Student: The target is an EthD domain-containing protein from Sphingomonadaceae: MKMKLVALTRPQPGREAEYHDWYNNTHLPELVNKFGMAGAQRYKLAAKLMGSDENEFLAIYDIEADDPMAFLGAMGAAAQGGELTQSDAQDFGTCYTALFTEHGERVVPG

The starting binder is a nanobody: QLQLVESGGGLVQPGGSLRLSCEASGFTLKDNLVYWYRQAPGKQRELVAFIAVNNGQAYADSVKGRFTISRDNAKNTVYLQMNSLRPEDTAIYYCVTPSSTGYGGGDYWGKGTPVTVSS

The predicted pose of the binder on its target:
Amino acid sequence: MKMKLVALTRPQPGREAEYHDWYNNTHLPELVNKFGMAGAQRYKLAAKLMGSDENEFLAIYDIEADDPMAFLGAMGAAAQGGELTQSDAQDFGTCYTALFTEHGERVVPG
Amino acid sequence: QLQLVESGGGLVQPGGSLRLSCEASGFTLKDNLVYWYRQAPGKQRELVAFIAVNNGQAYADSVKGRFTISRDNAKNTVYLQMNSLRPEDTAIYYCVTPSSTGYGGGDYWGKGTPVTVSS
């Protein structure tokens, strides 16, 4: 089944360059390659239309796997085993991370 | 101080039951994944169960139907109810929560609670 791992994050104040370097050059590639994801893309907040979230950057990871909870378990095991590079330049007090599965049909232009 | 404390382990006969507890201090578990791992002597740690923030759950095949993970946010505690215990369930049981990302990077660990299943 197709899934999206979604992360809304922001840097710790004054550590923006370190955060982006880690995210772009280490974190995103590690997750994609280690877990066989189809890809990932980061996005910068252009405009907040509604809501109170304070994060400024979005990452969407494209995943195809059979069982979302098993996939999360595998990611957890790898992180616990020291297989993922960590950074404290991200503000973990505000981040939102969740795994979504498809709901309904994809809509395409008519 | 961010801390996890496991309790509820002990000696039990085959077919018996135990309820393990994992209580957090210094942070709230309601916004975090919680895993239960176990490690038997001379073996690698293995994932037993986990519970997501939205109460989605998964179990290792070896414990499905016998173990149940649950969460009590009012007590800041996660439980592992272990039924129909077998000698192969003998291990030190650890609860773990991610420290940084919600998917296990830089986990916080308790000290573990030993479980022995033996006549």

How does it sit, numbering each chain sequentially rather than by an antibody scheme?

Tutor: The structures and binding effects here are all computed, and would need experiments to confirm them. The binder lies along a target helix. Its CDR2 residue Phe50 covers target Met69, Leu72 and Gly73, and its Ala58 also meets Met69. Binder Tyr35 rests on Gly76, Tyr37 hydrogen-bonds to the Ala77 backbone, and Asp107 and Trp109 contact Gln80. In CDR3, Ser100 and Thr101 meet Phe92 in a target loop, while Tyr103 reaches target His27, Leu31, Met75 and Thr97.

Student: Binder Gly102, in CDR3, has no lasting contact. Does G102R push affinity up or down?

Tutor: Neither, by the prediction. Arginine finds no steady partner, and the pose shifts, taking binder Tyr103 off Leu31 and Met75 and breaking its hydrogen bond to His27.

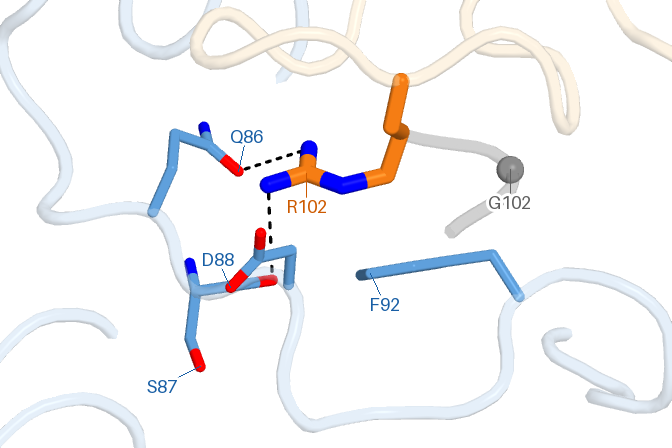
G102R near target Gln86, Asp88 and Phe92, with the old side chain gray, the new one orange and target residues blue. These views use one predicted model apiece and draw its polar contacts as dashes; a bond that most other predictions lack is treated as absent in the text.

Student: Binder Tyr35 and Phe50 lie on the helix, Ser100 meets Phe92, and Gly105 grazes Ala79 and Gln86. Does a design with Y35H, F50K, S100A and G105M lose affinity?

Tutor: Yes, a loss is predicted, and no reliable pose emerges. A charged lysine may suit Phe50's nonpolar patch poorly, but no one replacement can be blamed.

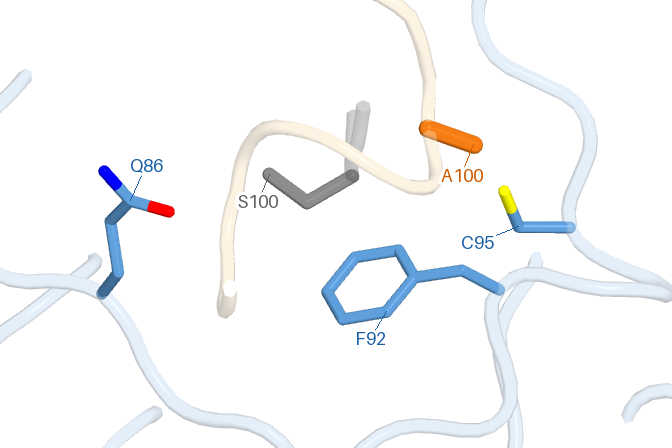
S100A, overlaid on the earlier pose, with target Gln86, Phe92 and Cys95.

Student: Rate F50G with Y103D. They replace the binder's ring over Met69, Leu72 and Gly73, and the tyrosine bonded to target His27.

Tutor: Most likely harmful to predicted binding. The placement is uncertain, though giving up both aromatic rings plausibly removes much nonpolar contact.

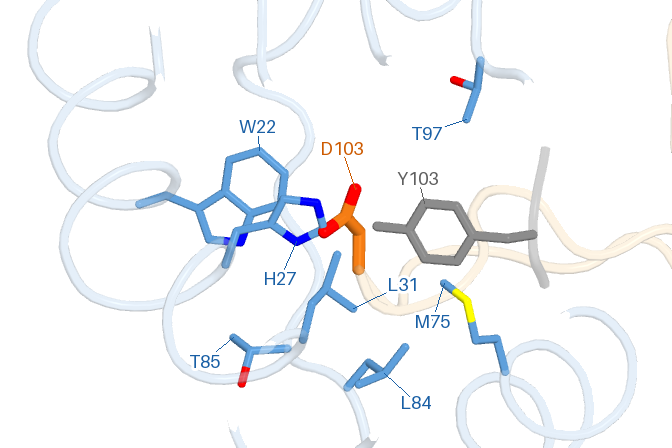
Y103D, overlaid on the earlier pose, among target His27, Leu31, Met75 and Thr97.

Student: Binder Gly105 only brushes Ala79 and Gln86. Which way does G105A move affinity?

Tutor: Neither direction, the prediction suggests. The added methyl group settles against target Ala79, apparently too small a gain to matter.

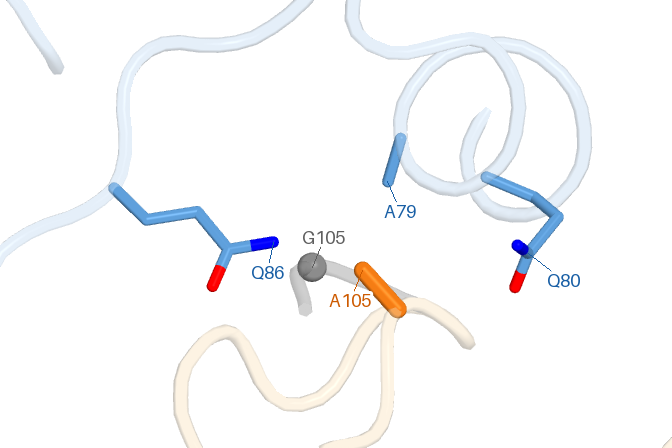
G105A beside target Ala79, Gln80 and Gln86.

Student: Is affinity lost if G105A comes with S100M, replacing the serine against target Phe92?

Tutor: No, predicted affinity is preserved. Met100 just reaches target Thr97, and Ala105 skims Gln86 and Phe92. Binder Tyr103 loses its His27 bond and its Thr97 contact, so those may count for little.

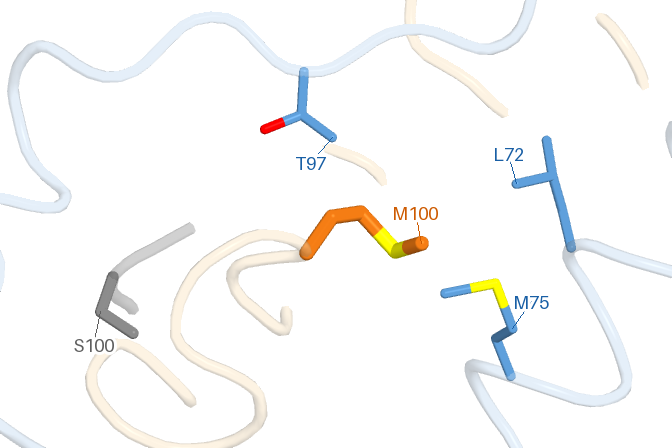
S100M with target Leu72, Met75 and Thr97.

Student: How would you rate Y35L with D107Q, where the binder meets Gly76 and Gln80?

Tutor: Probably neutral for computed binding. The pose is too uncertain for contacts to explain why.

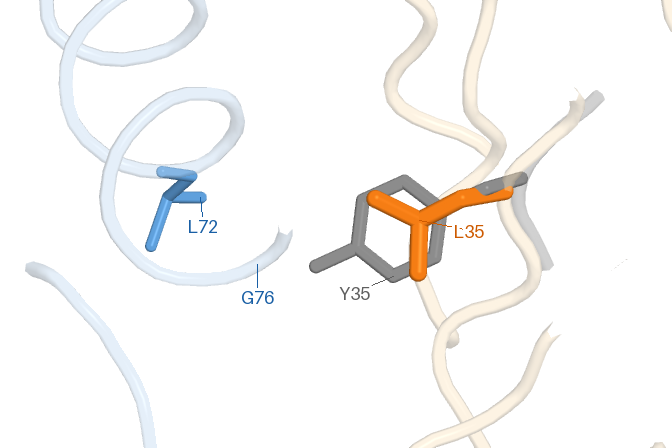
Y35L near target Leu72 and Gly76.

Student: Binder Phe50 and Ala58 share target Met69. I'd welcome your opinion on whether F50W with A58I raises or lowers affinity.

Tutor: It lowers predicted affinity, and leaves no trustworthy pose. Both side chains grow, so they may crowd the helix.

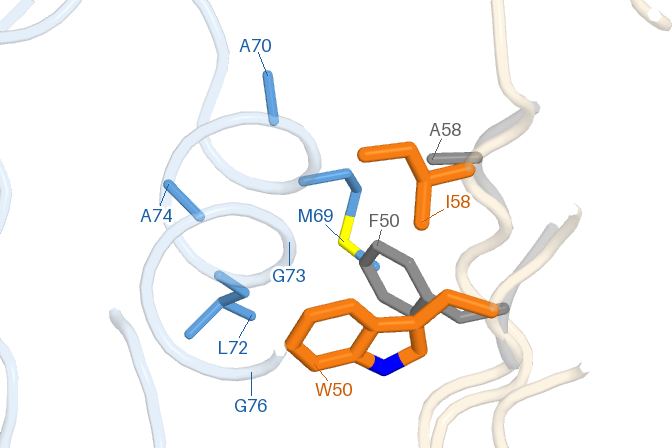
F50W and A58I facing target Met69, Leu72 and Gly73.

Student: Binder Ser100 and Thr101 both lean on Phe92. Do S100L and T101I cost affinity?

Tutor: No, it is expected to hold. In a shifted pose, Leu100 has no steady partner and Ile101 meets target Ala79 and Gln80. Binder Tyr35 gains a hydrogen bond to the Gly76 backbone, while Tyr103 loses its His27 bond and leaves Leu31 and Met75. Gains and losses may cancel.

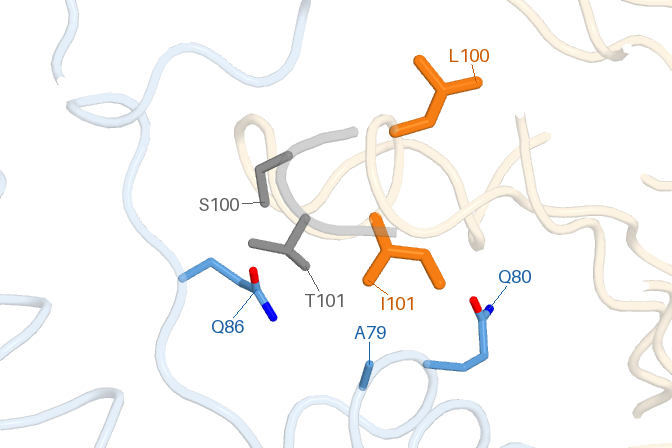
T101I and S100L with target Ala79, Gln80 and Gln86.

Student: Rate Y35W, S100R, G104A and G106Y together. Binder Tyr35 and Ser100 contact Gly76 and Phe92, and the glycines lightly touch Ala79 and Gln86.

Tutor: Most likely neutral in the prediction, with no dependable pose to interpret. The start remains the best design so far.

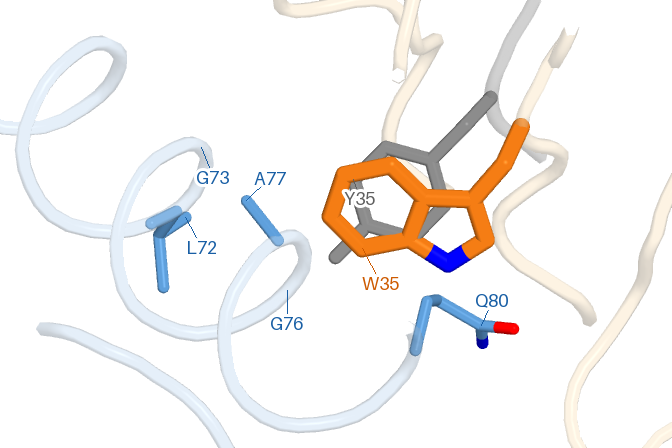
Y35W near target Gly73, Gly76, Ala77 and Gln80.

Student: Binder Gly56, in CDR2, grazes Met69. Does G56N send affinity up or down?

Tutor: Up, by a large predicted margin, making this the best design so far. Asn56 now rests against target Met69, alongside binder Phe50 and Ala58. Glycine has no side chain to offer, so asparagine may help enclose the methionine while keeping a polar end that is comfortable in water.

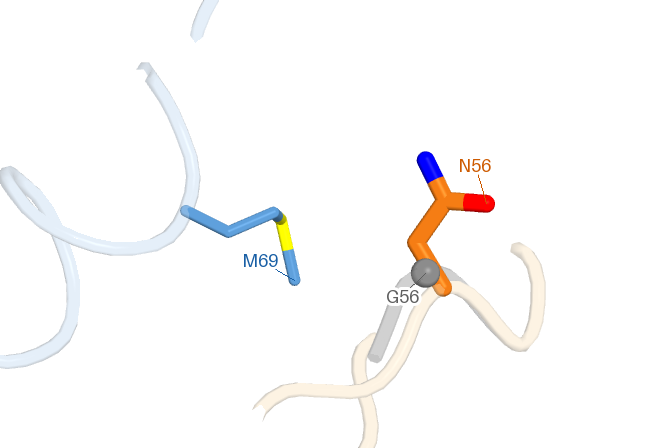
G56N beside target Met69.

Student: With binder Asn56 now on Met69, does N56L lose affinity?

Tutor: Yes, the predicted loss is large, and the pose becomes uncertain. Leucine is similar in size and might seem a natural partner for methionine, so filling space is apparently not enough. Asparagine's polarity may matter, or its tolerance of backbone turns that also suit glycine. Asn56 stays.

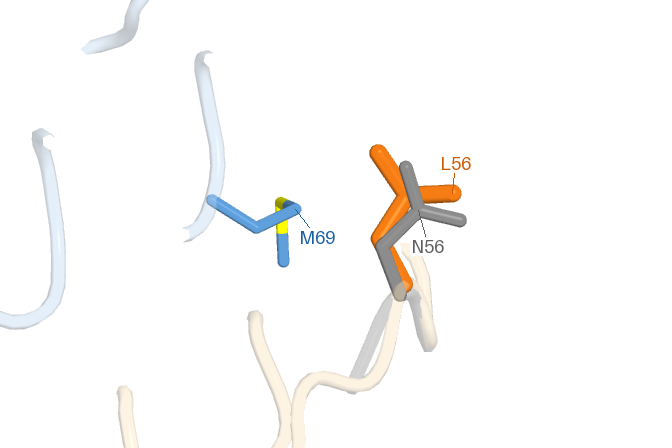
N56L beside target Met69.

Student: Rate G102R in the Asn56 design, where binder Gly102 brushes Thr97.

Tutor: Harmful to modelled binding, most likely. Arg102 lies against target Phe92, but the pose shifts, perhaps costing more than that contact returns. The same replacement is neutral in the starting design, so context seems to matter.

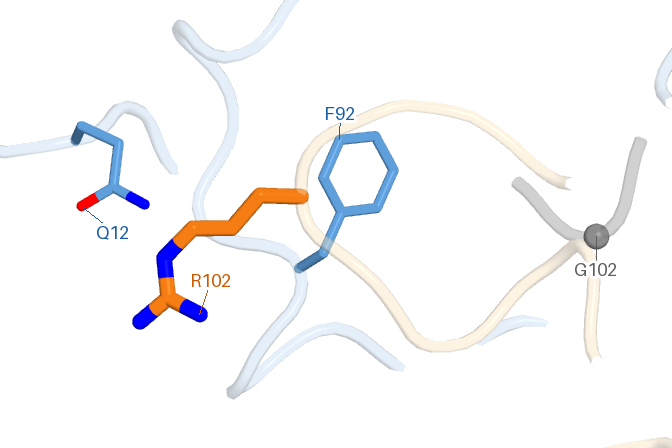
G102R with target Gln12 and Phe92.

Student: Neither binder Leu33, in CDR1, nor Thr101 has a steady contact at this stage. Where do L33I and T101D take affinity?

Tutor: Up, in the prediction, and both are carried forward. Ile33 still has no lasting partner and Asp101 only skims target Phe92, so the contacts don't explain the gain.

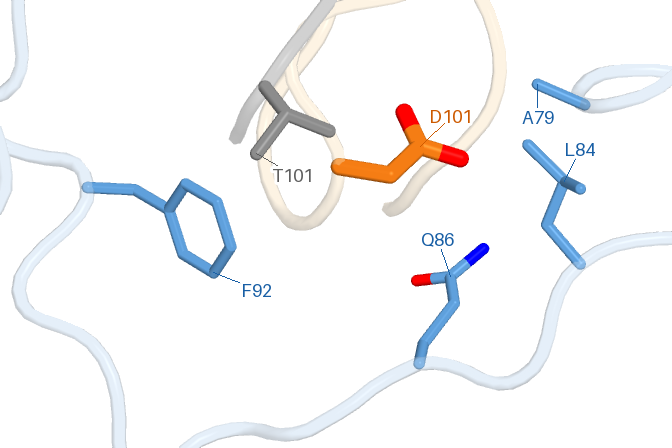
T101D with target Ala79, Leu84, Gln86 and Phe92.

Student: Binder Tyr103 now contacts Leu5, Leu31 and Met75, with a backbone hydrogen bond to Gly76. Gly104 and Gly105 graze the target around Ala79 and Gln80, and Asp107 has no steady partner. Do Y103R, G104R, G105A and D107F lose affinity?

Tutor: No, they gain predicted affinity, giving a new best design so far. The pose shifts. Phe107 covers target Ala79 and Gln80, while Ala105 nestles against Gln86 and Phe92 and makes a backbone hydrogen bond to Asp88. The arginines only brush the loops around Asp88. Binder Tyr35 now touches Gln80, Tyr37 hydrogen-bonds to it, and the Gly102 backbone bonds to Gln12. Holding helix and loops together may be the advantage, though the credit belongs to the whole set.

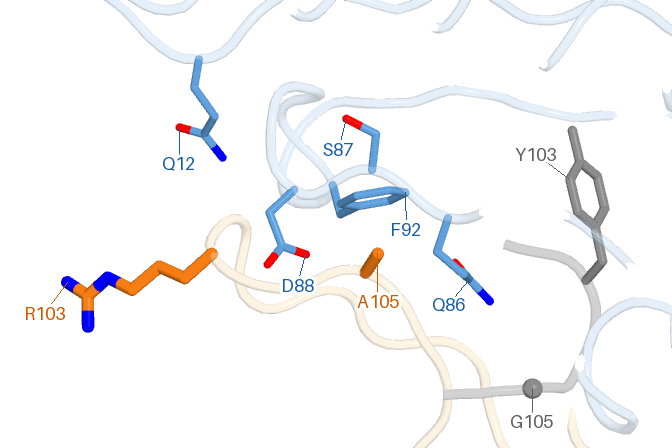
Y103R and G105A with target Gln12, Gln86, Asp88 and Phe92.

Student: Rate S100A with G102R. Binder Ser100 skims Phe92 and Gly93, and Gly102 has that bond to Gln12.

Tutor: Most likely neutral for predicted binding. Ala100 has no stable contact. Arg102 keeps the Gln12 bond, adds a backbone bond with Phe92 and touches Gly93, but sits near the target's positive Arg10. That repulsion may offset the gains, as may binder Leu47 leaving Gly73 and Trp109 leaving Gln80.

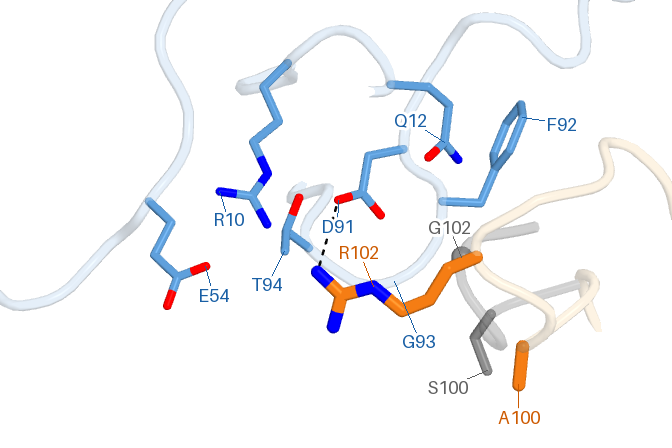
G102R and S100A near target Arg10, Gln12, Phe92 and Gly93.

Student: Binder Phe50 spans Met69, Leu72 and Gly73, and Val96 meets Gln80. Gln57 grazes Met69, as Gly106 does Gln86. Do F50I, Q57Y, V96L and G106P push affinity up or down?

Tutor: Far down, as computed. Ile50 keeps only Met69, which Tyr57 just brushes. Leu96 meets Gly76 and Gln80, and Pro106 meets Gln86. However, binder Tyr35 leaves Gln80, Tyr37 trades its Gln80 bond for the Gly73 backbone, and Ala105 loses its Asp88 bond. Poorer helix coverage and disrupted hydrogen bonds could both contribute.

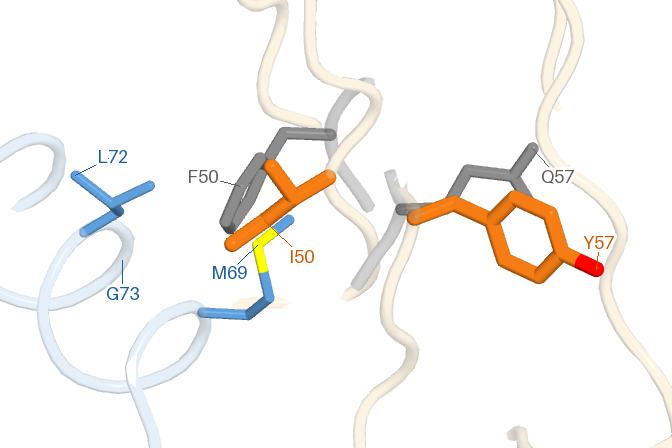
F50I and Q57Y facing target Met69, Leu72 and Gly73.

Student: Binder Pro98 has no lasting contact, and Arg104 lightly touches Asp88 and Phe92. Does the design with P98L and R104G lose affinity?

Tutor: Yes, a large loss is predicted. Contacts at those positions hardly change, and binder Phe107 gains Gly76, but Tyr35 leaves Gln80, Tyr37 loses its bond there, and Leu47 leaves Gly73. Removing a proline and adding a glycine may loosen CDR3, and any attraction between Arg104 and target Asp88 would go too.

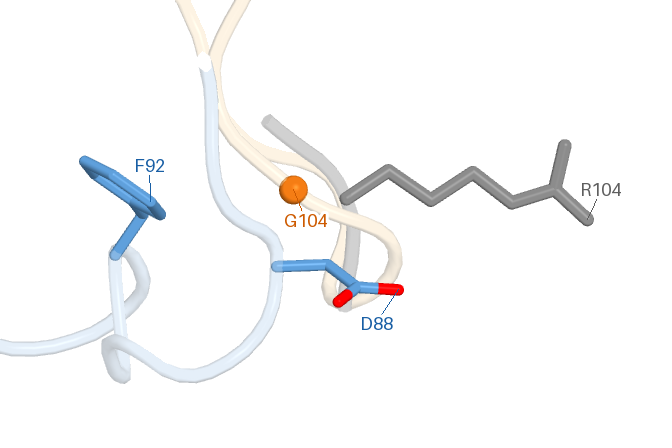
R104G near target Asp88 and Phe92.

Student: Rate Y35M, D101F, G102H and F107Y. Binder Tyr35 covers Gly76 and Gln80, Asp101 now lacks a steady partner, Gly102 bonds to Gln12, and Phe107 covers Ala79 and Gln80.

Tutor: Very harmful to predicted binding. Tyr107 keeps the phenylalanine's contacts, but Met35 only grazes Gln80, Phe101 and His102 hold nothing steadily, and binder Tyr37 loses its Gln80 bond. A weaker hold on target Gln80 and Gln12 is a plausible cause.

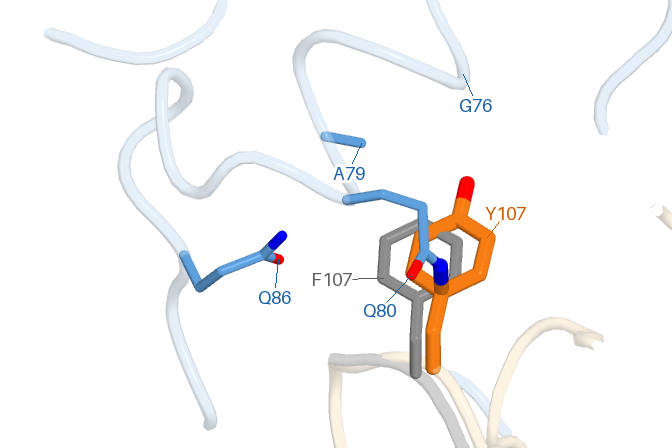
F107Y with target Gly76, Ala79, Gln80 and Gln86.

Student: With binder Tyr35 still on Gly76 and Gln80, and Gly102 bonded to Gln12, which way do Y35F and G102A move affinity?

Tutor: Neither way, it seems from the prediction, so they are not kept. Phe35 retains both contacts, suggesting that the ring matters more than the hydroxyl. Ala102 keeps the Gln12 bond and adds a backbone bond with target Phe92, without evident benefit.

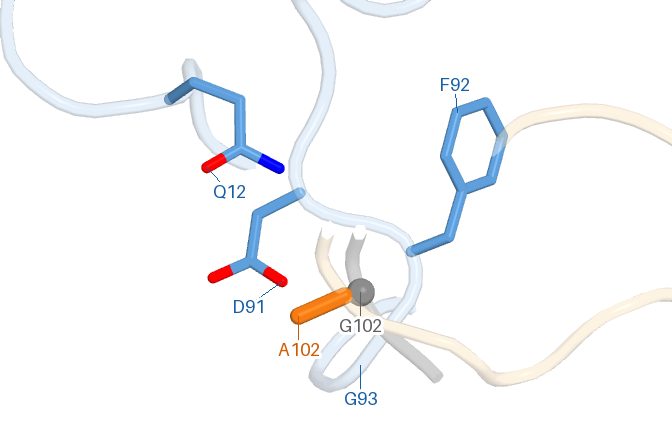
G102A with target Gln12, Asp91, Phe92 and Gly93.

Student: Which design is best overall?

Tutor: The one carrying L33I, G56N, T101D, Y103R, G104R, G105A and D107F: QLQLVESGGGLVQPGGSLRLSCEASGFTLKDNIVYWYRQAPGKQRELVAFIAVNNNQAYADSVKGRFTISRDNAKNTVYLQMNSLRPEDTAIYYCVTPSSDGRRAGFYWGKGTPVTVSS

It is predicted to bind far better than the start, with moderate confidence in its interface.

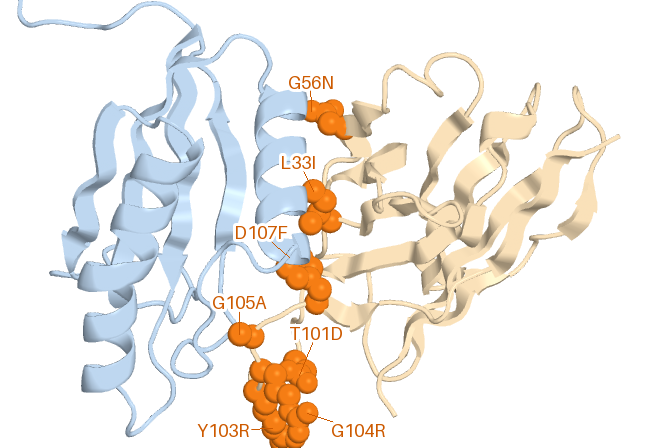
The final complex, with the target pale blue, the binder pale orange and side chains that differ from the start as orange spheres.

Student: So what does this target want from a binder?

Tutor: The predictions favor close coverage of its helix from Met69 to Gln80. Around Met69, that means binder Phe50, a small Ala58 and especially Asn56, the only replacement to bring a large gain alone. Further along, they favor binder Leu47 on Gly73, flat rings at 35 and 107 over the small Gly76 and Ala79, and Val96, Trp109 and a hydrogen-bonding Tyr37 around Gln80. At the target's loops, they favor a compact Ala105 against Gln86 and Phe92, with CDR3 backbone bonds to Asp88 and Gln12.

They disfavor leucine at binder position 56. With less certainty, since these changes come in groups, they also disfavor replacing Phe50, removing Pro98 and Arg104 together, and combinations that break Tyr37's bond to target Gln80.